# Point mutations in a minibinder against nuclear receptor 2C2-associated protein-like isoform X1

The target was nuclear receptor 2C2-associated protein-like isoform X1 from Thoracicalcarea, or possibly one domain of it: MVISILPDARITVSSVLNRDVKQFGSKYLTDGDEETCWNSHQGSPQYICARLAAPRRPTELQLQFQGGFAGGDCWLEAGDAPDQLRRLHAFYPENVNRLQTFPVDCPEPVTHVKVVFNTSTDFFGRVVVYKFDLLADESPKTAADDPAT

The starting design was a 63-residue helical minibinder: GLSKRARRVFIILEDYIQDEDRDLELIIKAIKNVLEHGDLEPEAREKIEKMLKEAEEMLKAEQ

Here is the predicted structure of the unmutated complex.
Amino acid sequence: MVISILPDARITVSSVLNRDVKQFGSKYLTDGDEETCWNSHQGSPQYICARLAAPRRPTELQLQFQGGFAGGDCWLEAGDAPDQLRRLHAFYPENVNRLQTFPVDCPEPVTHVKVVFNTSTDFFGRVVVYKFDLLADESPKTAADDPAT
Amino acid sequence: GLSKRARRVFIILEDYIQDEDRDLELIIKAIKNVLEHGDLEPEAREKIEKMLKEAEEMLKAEQ
């Protein structure tokens, strides 16, 4: 069983349209509201960084874009510090509105994950993301001992 | 009225058009991309199709 590893994580993004974090900031990536979004500035690349509360091995990435503003050529990076990230592998979203799930091959626990949108399906490089989630297997304890982390 | 998602898309496209250094050929491509992939309600599609037509007329006028 996989669970979200983003509770208590610190999430940052590469840019926000007009620097208006109140309207388009990173908090909307995980707020569960399909009507709110992170809206990046123009230009490529764009990215999401997650600093996890504890070392974890993500196994799934979930992303929901606004069709027309989806990531194109993308990859994942992970490591134990923001300056020690290593590239894990590429992934290639579809240019659609539906929630998309991507496998993550992360061989070791990490504290930092970066999702890089190296290109966008928008010709100006913008991405619009309604939902971002990272999921991992439950902790080594049983499911009853770790129901919500 | 328009959904919040549709209004946000419209704001983005208007931002491209209002840029003083705008590239109308690229903006037209961006509008067409939204019409094809944006999964927008009919009222929103109609407004954005009007925007496309206006952008195409602006491009003709610049040439």

The site was built mostly from target loops. It offered aromatic surfaces at Phe24, Phe69, Phe123, Phe124 and Tyr130, an acidic stretch at Glu34 and Glu35, and polar or charged groups at Asn39, Gln66, Asn95, Asp122 and Arg126. The binder's first helix ran from the acidic stretch across Phe69 to Arg126, while its second helix covered Phe123 and Phe124 and ended near Asn95.

All structures here were modeled, and the binding effects estimated from them have not been tested in the lab. Each trial was compared with the parent sequence, meaning the best design up to that point.

## Trial 1: Leu26→Thr

Leu26→Thr was predicted to boost binding. In helix 2, the leucine had rested against target Phe123 and Phe124. The smaller threonine kept the Phe124 contact, and binder Asn33 picked up packing against Phe123. A shorter side chain may have let the helix settle more comfortably over the two rings. The mutation was carried forward into the parent sequence.

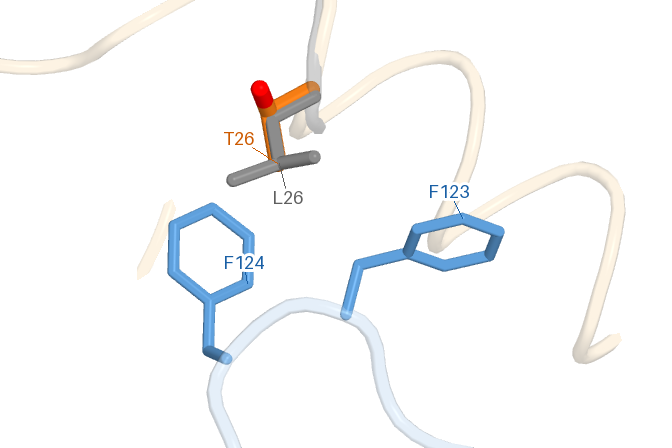
Leu26→Thr beside target Phe123 and Phe124, with the old side chain in gray, the new one in orange and target residues in blue. Throughout, dashed lines are the polar contacts of just the one model drawn; only those that persist from model to model count as bonds in the text.

## Trial 2: Glu57→Asp

Glu57→Asp left predicted binding about the same. Neither residue made a lasting contact with the target from this position in helix 3, so shortening the side chain while preserving its charge probably gave the interface little to respond to. Glu57 stayed.

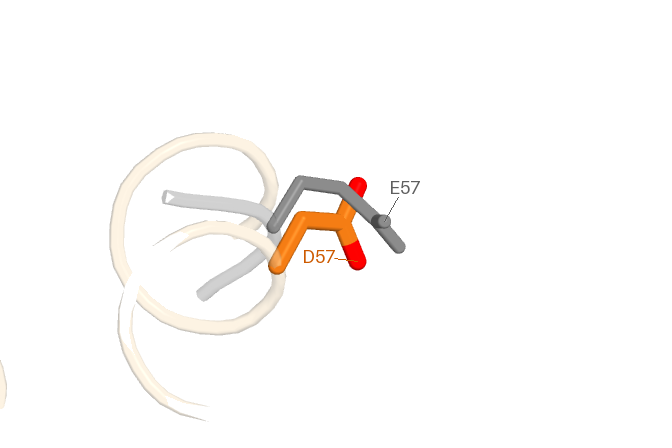
Glu57→Asp, with no target residue near enough to be drawn.

## Trial 3: Lys4→Arg

The predicted effect of Lys4→Arg was neutral. Near the start of helix 1, the lysine had lain against target Glu35, whereas arginine only brushed Glu35 and Thr36. The larger cationic group apparently found nothing extra at this acidic edge, and it was not kept.

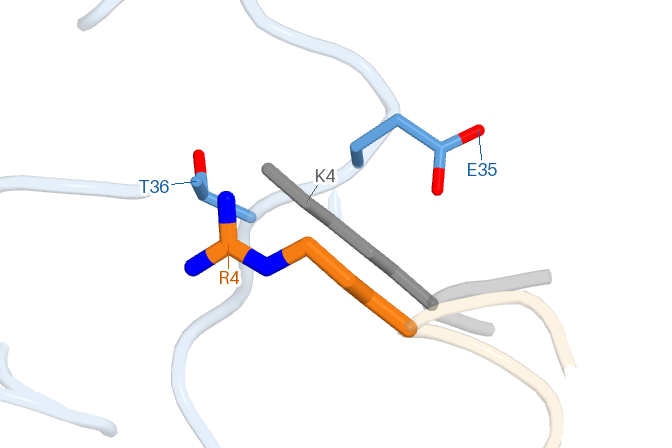
Lys4→Arg near target Glu35 and Thr36.

## Trial 4: Gly38→Glu

Gly38→Glu produced a large predicted loss. The glycine, in the loop after helix 2, had hydrogen-bonded through its backbone to target Gln66. The glutamate variant could not be placed reliably, so its contacts offered no explanation. Glycine can adopt backbone angles and fit spaces that other residues cannot, and either property may have mattered in this turn. Gly38 was retained.

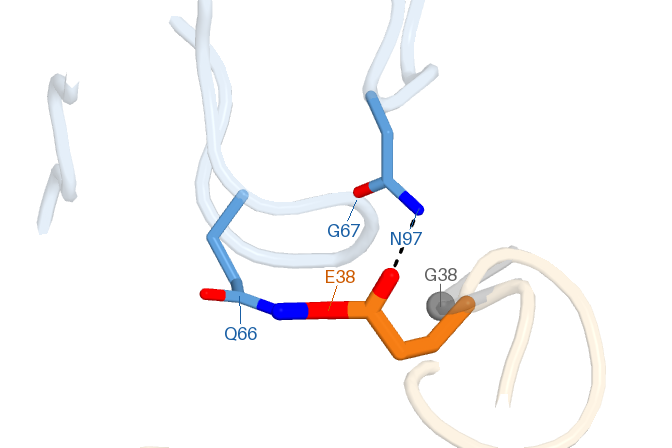
Gly38→Glu with target Gln66, Gly67 and Asn97.

## Trial 5: Lys4→Ala

With Lys4→Ala, the design was predicted to bind about as well as the parent sequence. Packing against target Glu35 dwindled to a glancing touch, and the positive charge was gone. Taken with the arginine result, this suggested that the side chain at position 4 contributed little despite its acidic neighbor. The lysine remained.

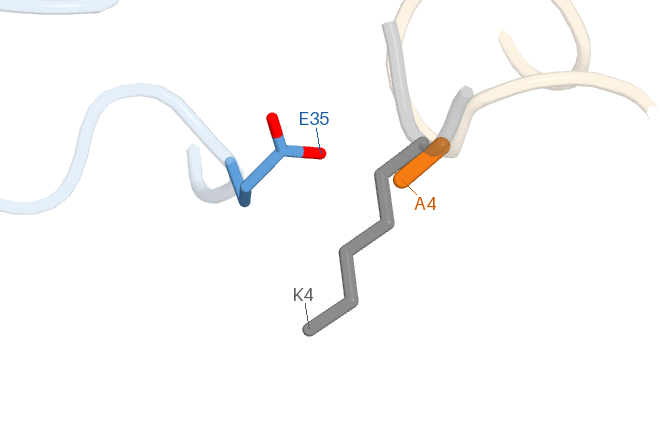
Lys4→Ala next to target Glu35.

## Trial 6: Ile27→Thr

Ile27→Thr made no appreciable difference to predicted binding. The isoleucine in helix 2 had packed against target Phe124, which the threonine scarcely reached. Meanwhile, binder Thr26 gained contact with target Phe123, possibly making up the difference. The mutation was not adopted.

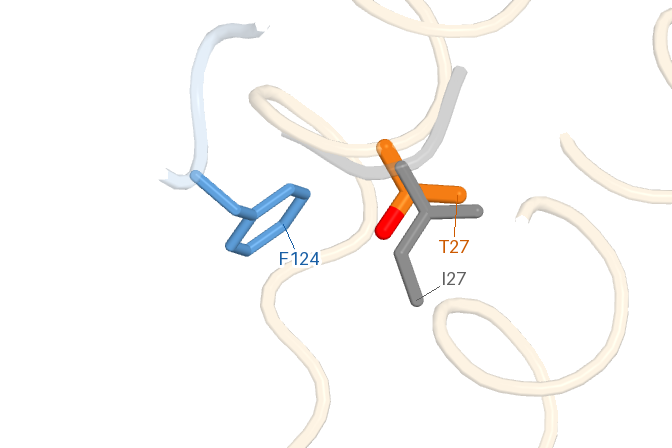
Ile27→Thr beside target Phe124.

## Trial 7: Ile12→Lys

Ile12→Lys was predicted to diminish binding sharply. From the middle of helix 1, the isoleucine had nestled against target Asn39, Phe69 and Arg126. Lysine hydrogen-bonded to Asn39 and touched Phe69, Arg126 and Val128, while binder Lys4 lost its packing with target Glu35. The new hydrogen bond probably could not repay the cost of burying a positive charge beside an arginine. Ile12 stayed.

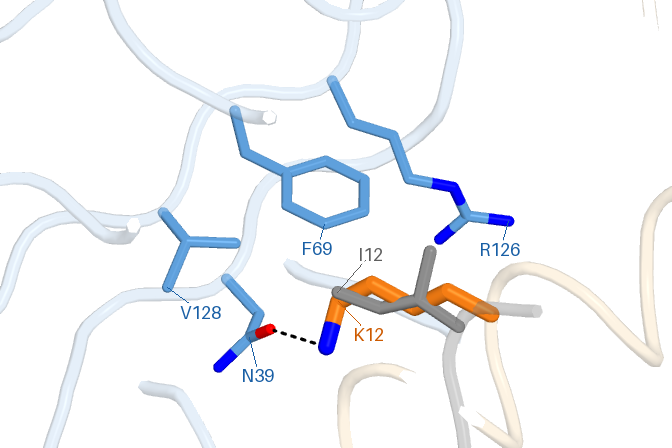
Ile12→Lys among target Asn39, Phe69, Arg126 and Val128.

## Trial 8: Asp15→Pro

The Asp15→Pro variant was a far poorer predicted binder. The aspartate in helix 1 had formed a salt bridge with target Arg126, and proline instead touched target Leu17.

Contacts shifted all along the helix. Binder Ile11 gained packing with target Phe24, and binder Ile12 gained a backbone hydrogen bond to Arg126 and packing with Val128. Binder Arg5, Arg8 and Val9 lost their packing with target Tyr130, Phe24 and Gln66, respectively. Proline lacks the backbone NH that a helix uses for hydrogen bonding, so distortion may have compounded the missing salt bridge, although this trial could not separate the two. Asp15 was kept.

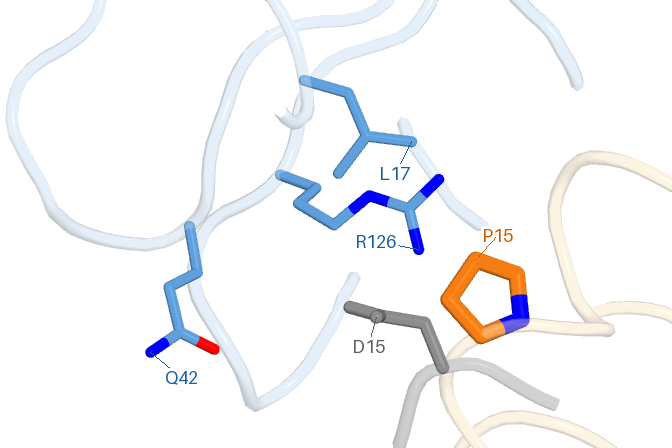
Asp15→Pro with target Leu17, Gln42 and Arg126.

## Trial 9: His37→Ser

His37→Ser had a negative predicted effect. At the end of helix 2, the histidine had leaned on target Asn95. Serine kept that contact and formed a hydrogen bond to Asn95, but its small side chain presumably could not replace the surface of a ring. It was not carried forward.

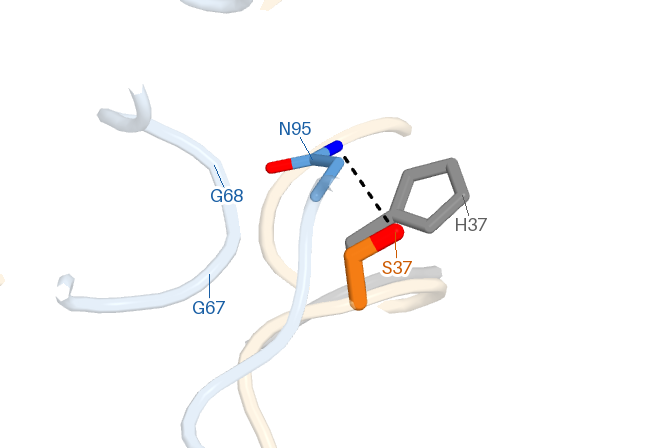
His37→Ser near target Gly67, Gly68 and Asn95.

## Trial 10: His37→Asp

The design carrying His37→Asp was predicted to bind much worse. Like serine, aspartate both touched and hydrogen-bonded to target Asn95, so the contacts alone did not explain the larger loss. Beyond losing the ring, it may have paid to strip water from a carboxylate with no positive partner. His37 remained.

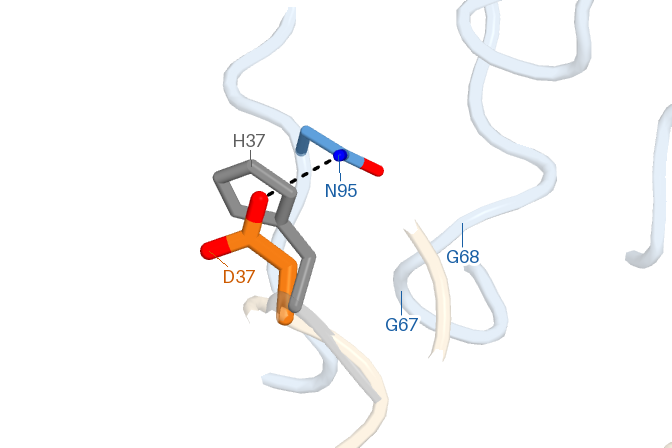
His37→Asp near target Gly67, Gly68 and Asn95.

## Trial 11: His37→Tyr

Predicted binding held steady with His37→Tyr. Tyrosine packed against target Asn95 as histidine had. Across the three substitutions, a flat ring seemed to suit this spot better than a short hydrogen-bonding side chain. With no clear gain, the parent sequence kept its histidine.

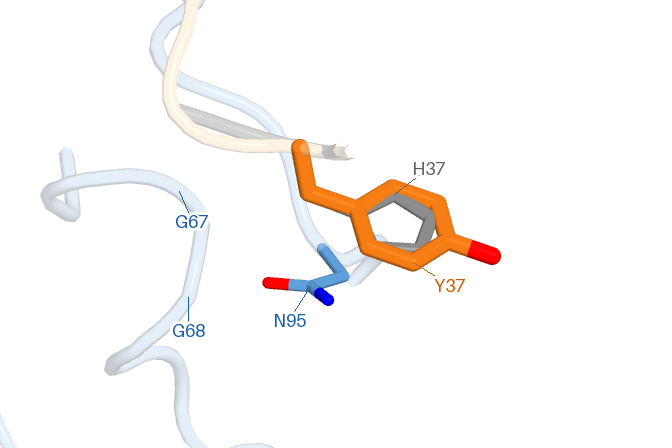
His37→Tyr near target Gly67, Gly68 and Asn95.

## Trial 12: Ile12→Phe

The predicted effect of Ile12→Phe was strongly negative. Phenylalanine preserved the contacts with target Asn39, Phe69 and Arg126 and also reached Leu17 and Val128. Touching more residues need not mean fitting better, and the rigid ring may have crowded the site. Together with the lysine result, this pointed to a preference for a compact nonpolar side chain. Ile12 was again retained.

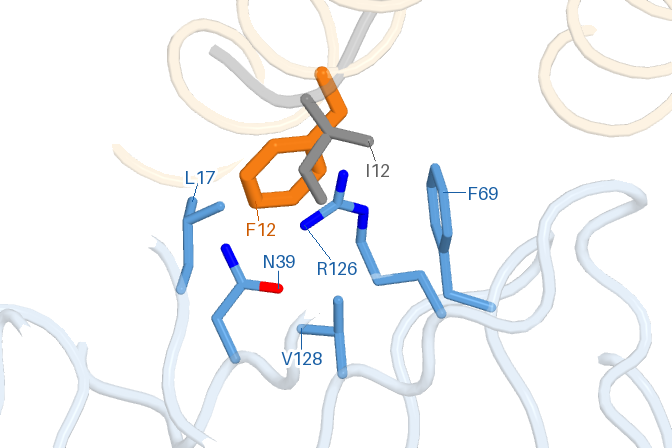
Ile12→Phe among target Leu17, Asn39, Phe69, Arg126 and Val128.

## Trial 13: Val34→Ser

Val34→Ser brought neither a clear predicted gain nor a loss. The valine in helix 2 had packed against target Phe69, which serine only grazed. Elsewhere, binder Thr26 gained contact with target Phe123, and binder Arg8 lost contact with target Phe24. The valine's share of Phe69 thus appeared dispensable, but the parent sequence stayed as it was.

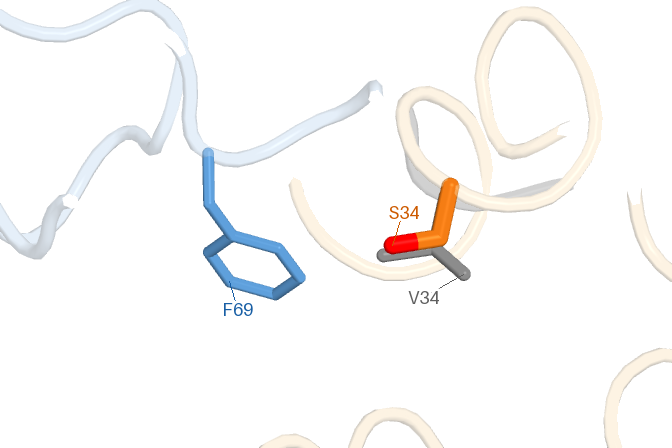
Val34→Ser beside target Phe69.

## Trial 14: Arg5→Leu

A large predicted loss followed Arg5→Leu. Early in helix 1, the arginine had hydrogen-bonded to the backbone of target Glu34 and lain against Tyr130. Leucine kept only the Tyr130 contact. Hydrophobic packing therefore seemed insufficient here, with the hydrogen bond, and perhaps the positive charge beside an acidic loop, likely supplying much of arginine's value. Arg5 was kept.

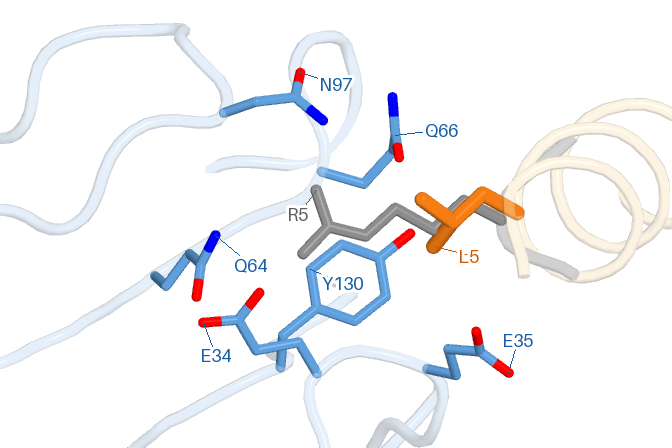
Arg5→Leu with target Glu34, Glu35, Gln64, Gln66, Asn97 and Tyr130.

## Trial 15: Arg8→Thr

Arg8→Thr gave a better predicted binder. This helix 1 arginine had touched target Phe24 and hydrogen-bonded to the backbone of Glu35. Threonine kept the Phe24 contact and gave up the hydrogen bond, while the backbone of binder Lys4 gained one to target Glu35. Removing a bulky side chain may have let the start of the helix sit more favorably against the acidic loop. Thr8 joined Thr26 in the parent sequence.

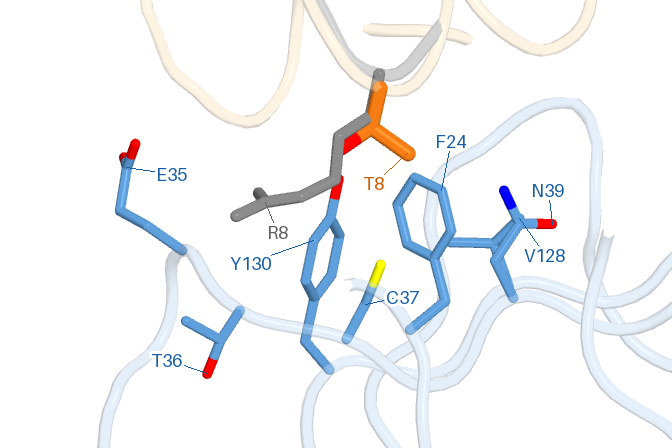
Arg8→Thr with target Phe24, Glu35, Thr36, Cys37, Asn39, Val128 and Tyr130.

## Trial 16: Asp39→Glu

Asp39→Glu was predicted to leave binding essentially unchanged. In the loop after helix 2, the aspartate had hardly reached target Asn97. The longer glutamate packed against Asn97 and hydrogen-bonded to its backbone, and the backbone of binder Gly38 also gained a hydrogen bond to Asn97. Why these additions brought no benefit was unclear, though polar contacts often merely replace bonds to water. Asp39 stayed.

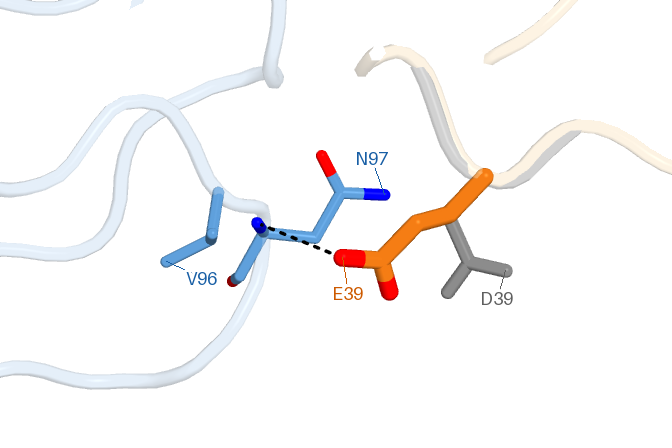
Asp39→Glu beside target Val96 and Asn97.

## The final design: Arg8→Thr/Leu26→Thr

The best design overall carried Arg8→Thr/Leu26→Thr and was predicted to bind far better than the starting design, with a confidently modeled interface.

Its sequence was: GLSKRARTVFIILEDYIQDEDRDLETIIKAIKNVLEHGDLEPEAREKIEKMLKEAEEMLKAEQ

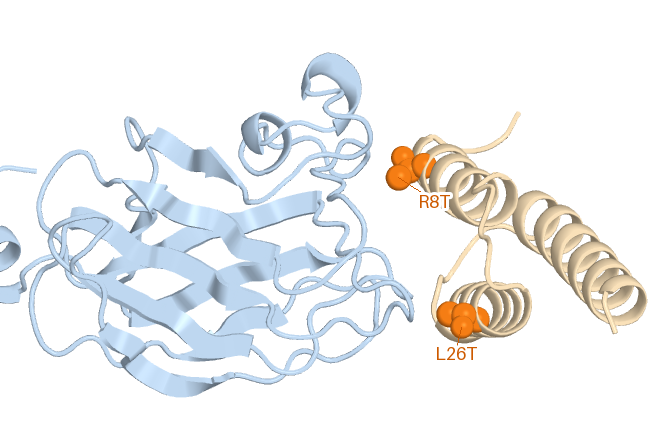
The final complex, with the target in pale blue, the binder in pale orange and the side chains from Arg8→Thr/Leu26→Thr as orange spheres.

## What this target wants from a binder

On binder helix 1, the predictions favored arginine at position 5 to reach the backbone of target Glu34, a compact hydrophobic isoleucine at 12 against Asn39, Phe69 and Arg126, and aspartate at 15 to pair with Arg126. At the end of helix 2, they favored a ring at 37, either histidine or tyrosine, against target Asn95, followed by glycine at 38. Threonine was preferred to the larger starting residues at position 8, by target Phe24, and at 26, by Phe123 and Phe124.

Binder Tyr16 hydrogen-bonded to target Asp122 and Arg126, and binder Asn33 to Asn95 and the backbones of Gly68 and Thr121. Both looked central in the model, but neither was mutated, so their importance remained an inference. Binder positions 4, 27, 34, 39 and 57 tolerated the substitutions tried without benefiting from them.

The predictions argued against a positive charge or a bulky ring at 12, proline at 15, leucine at 5, a short polar or acidic residue at 37, and glutamate at 38. Extra contacts alone were a poor guide, and the designs predicted to bind best appeared to be those whose side chains matched the local size and polarity of the target.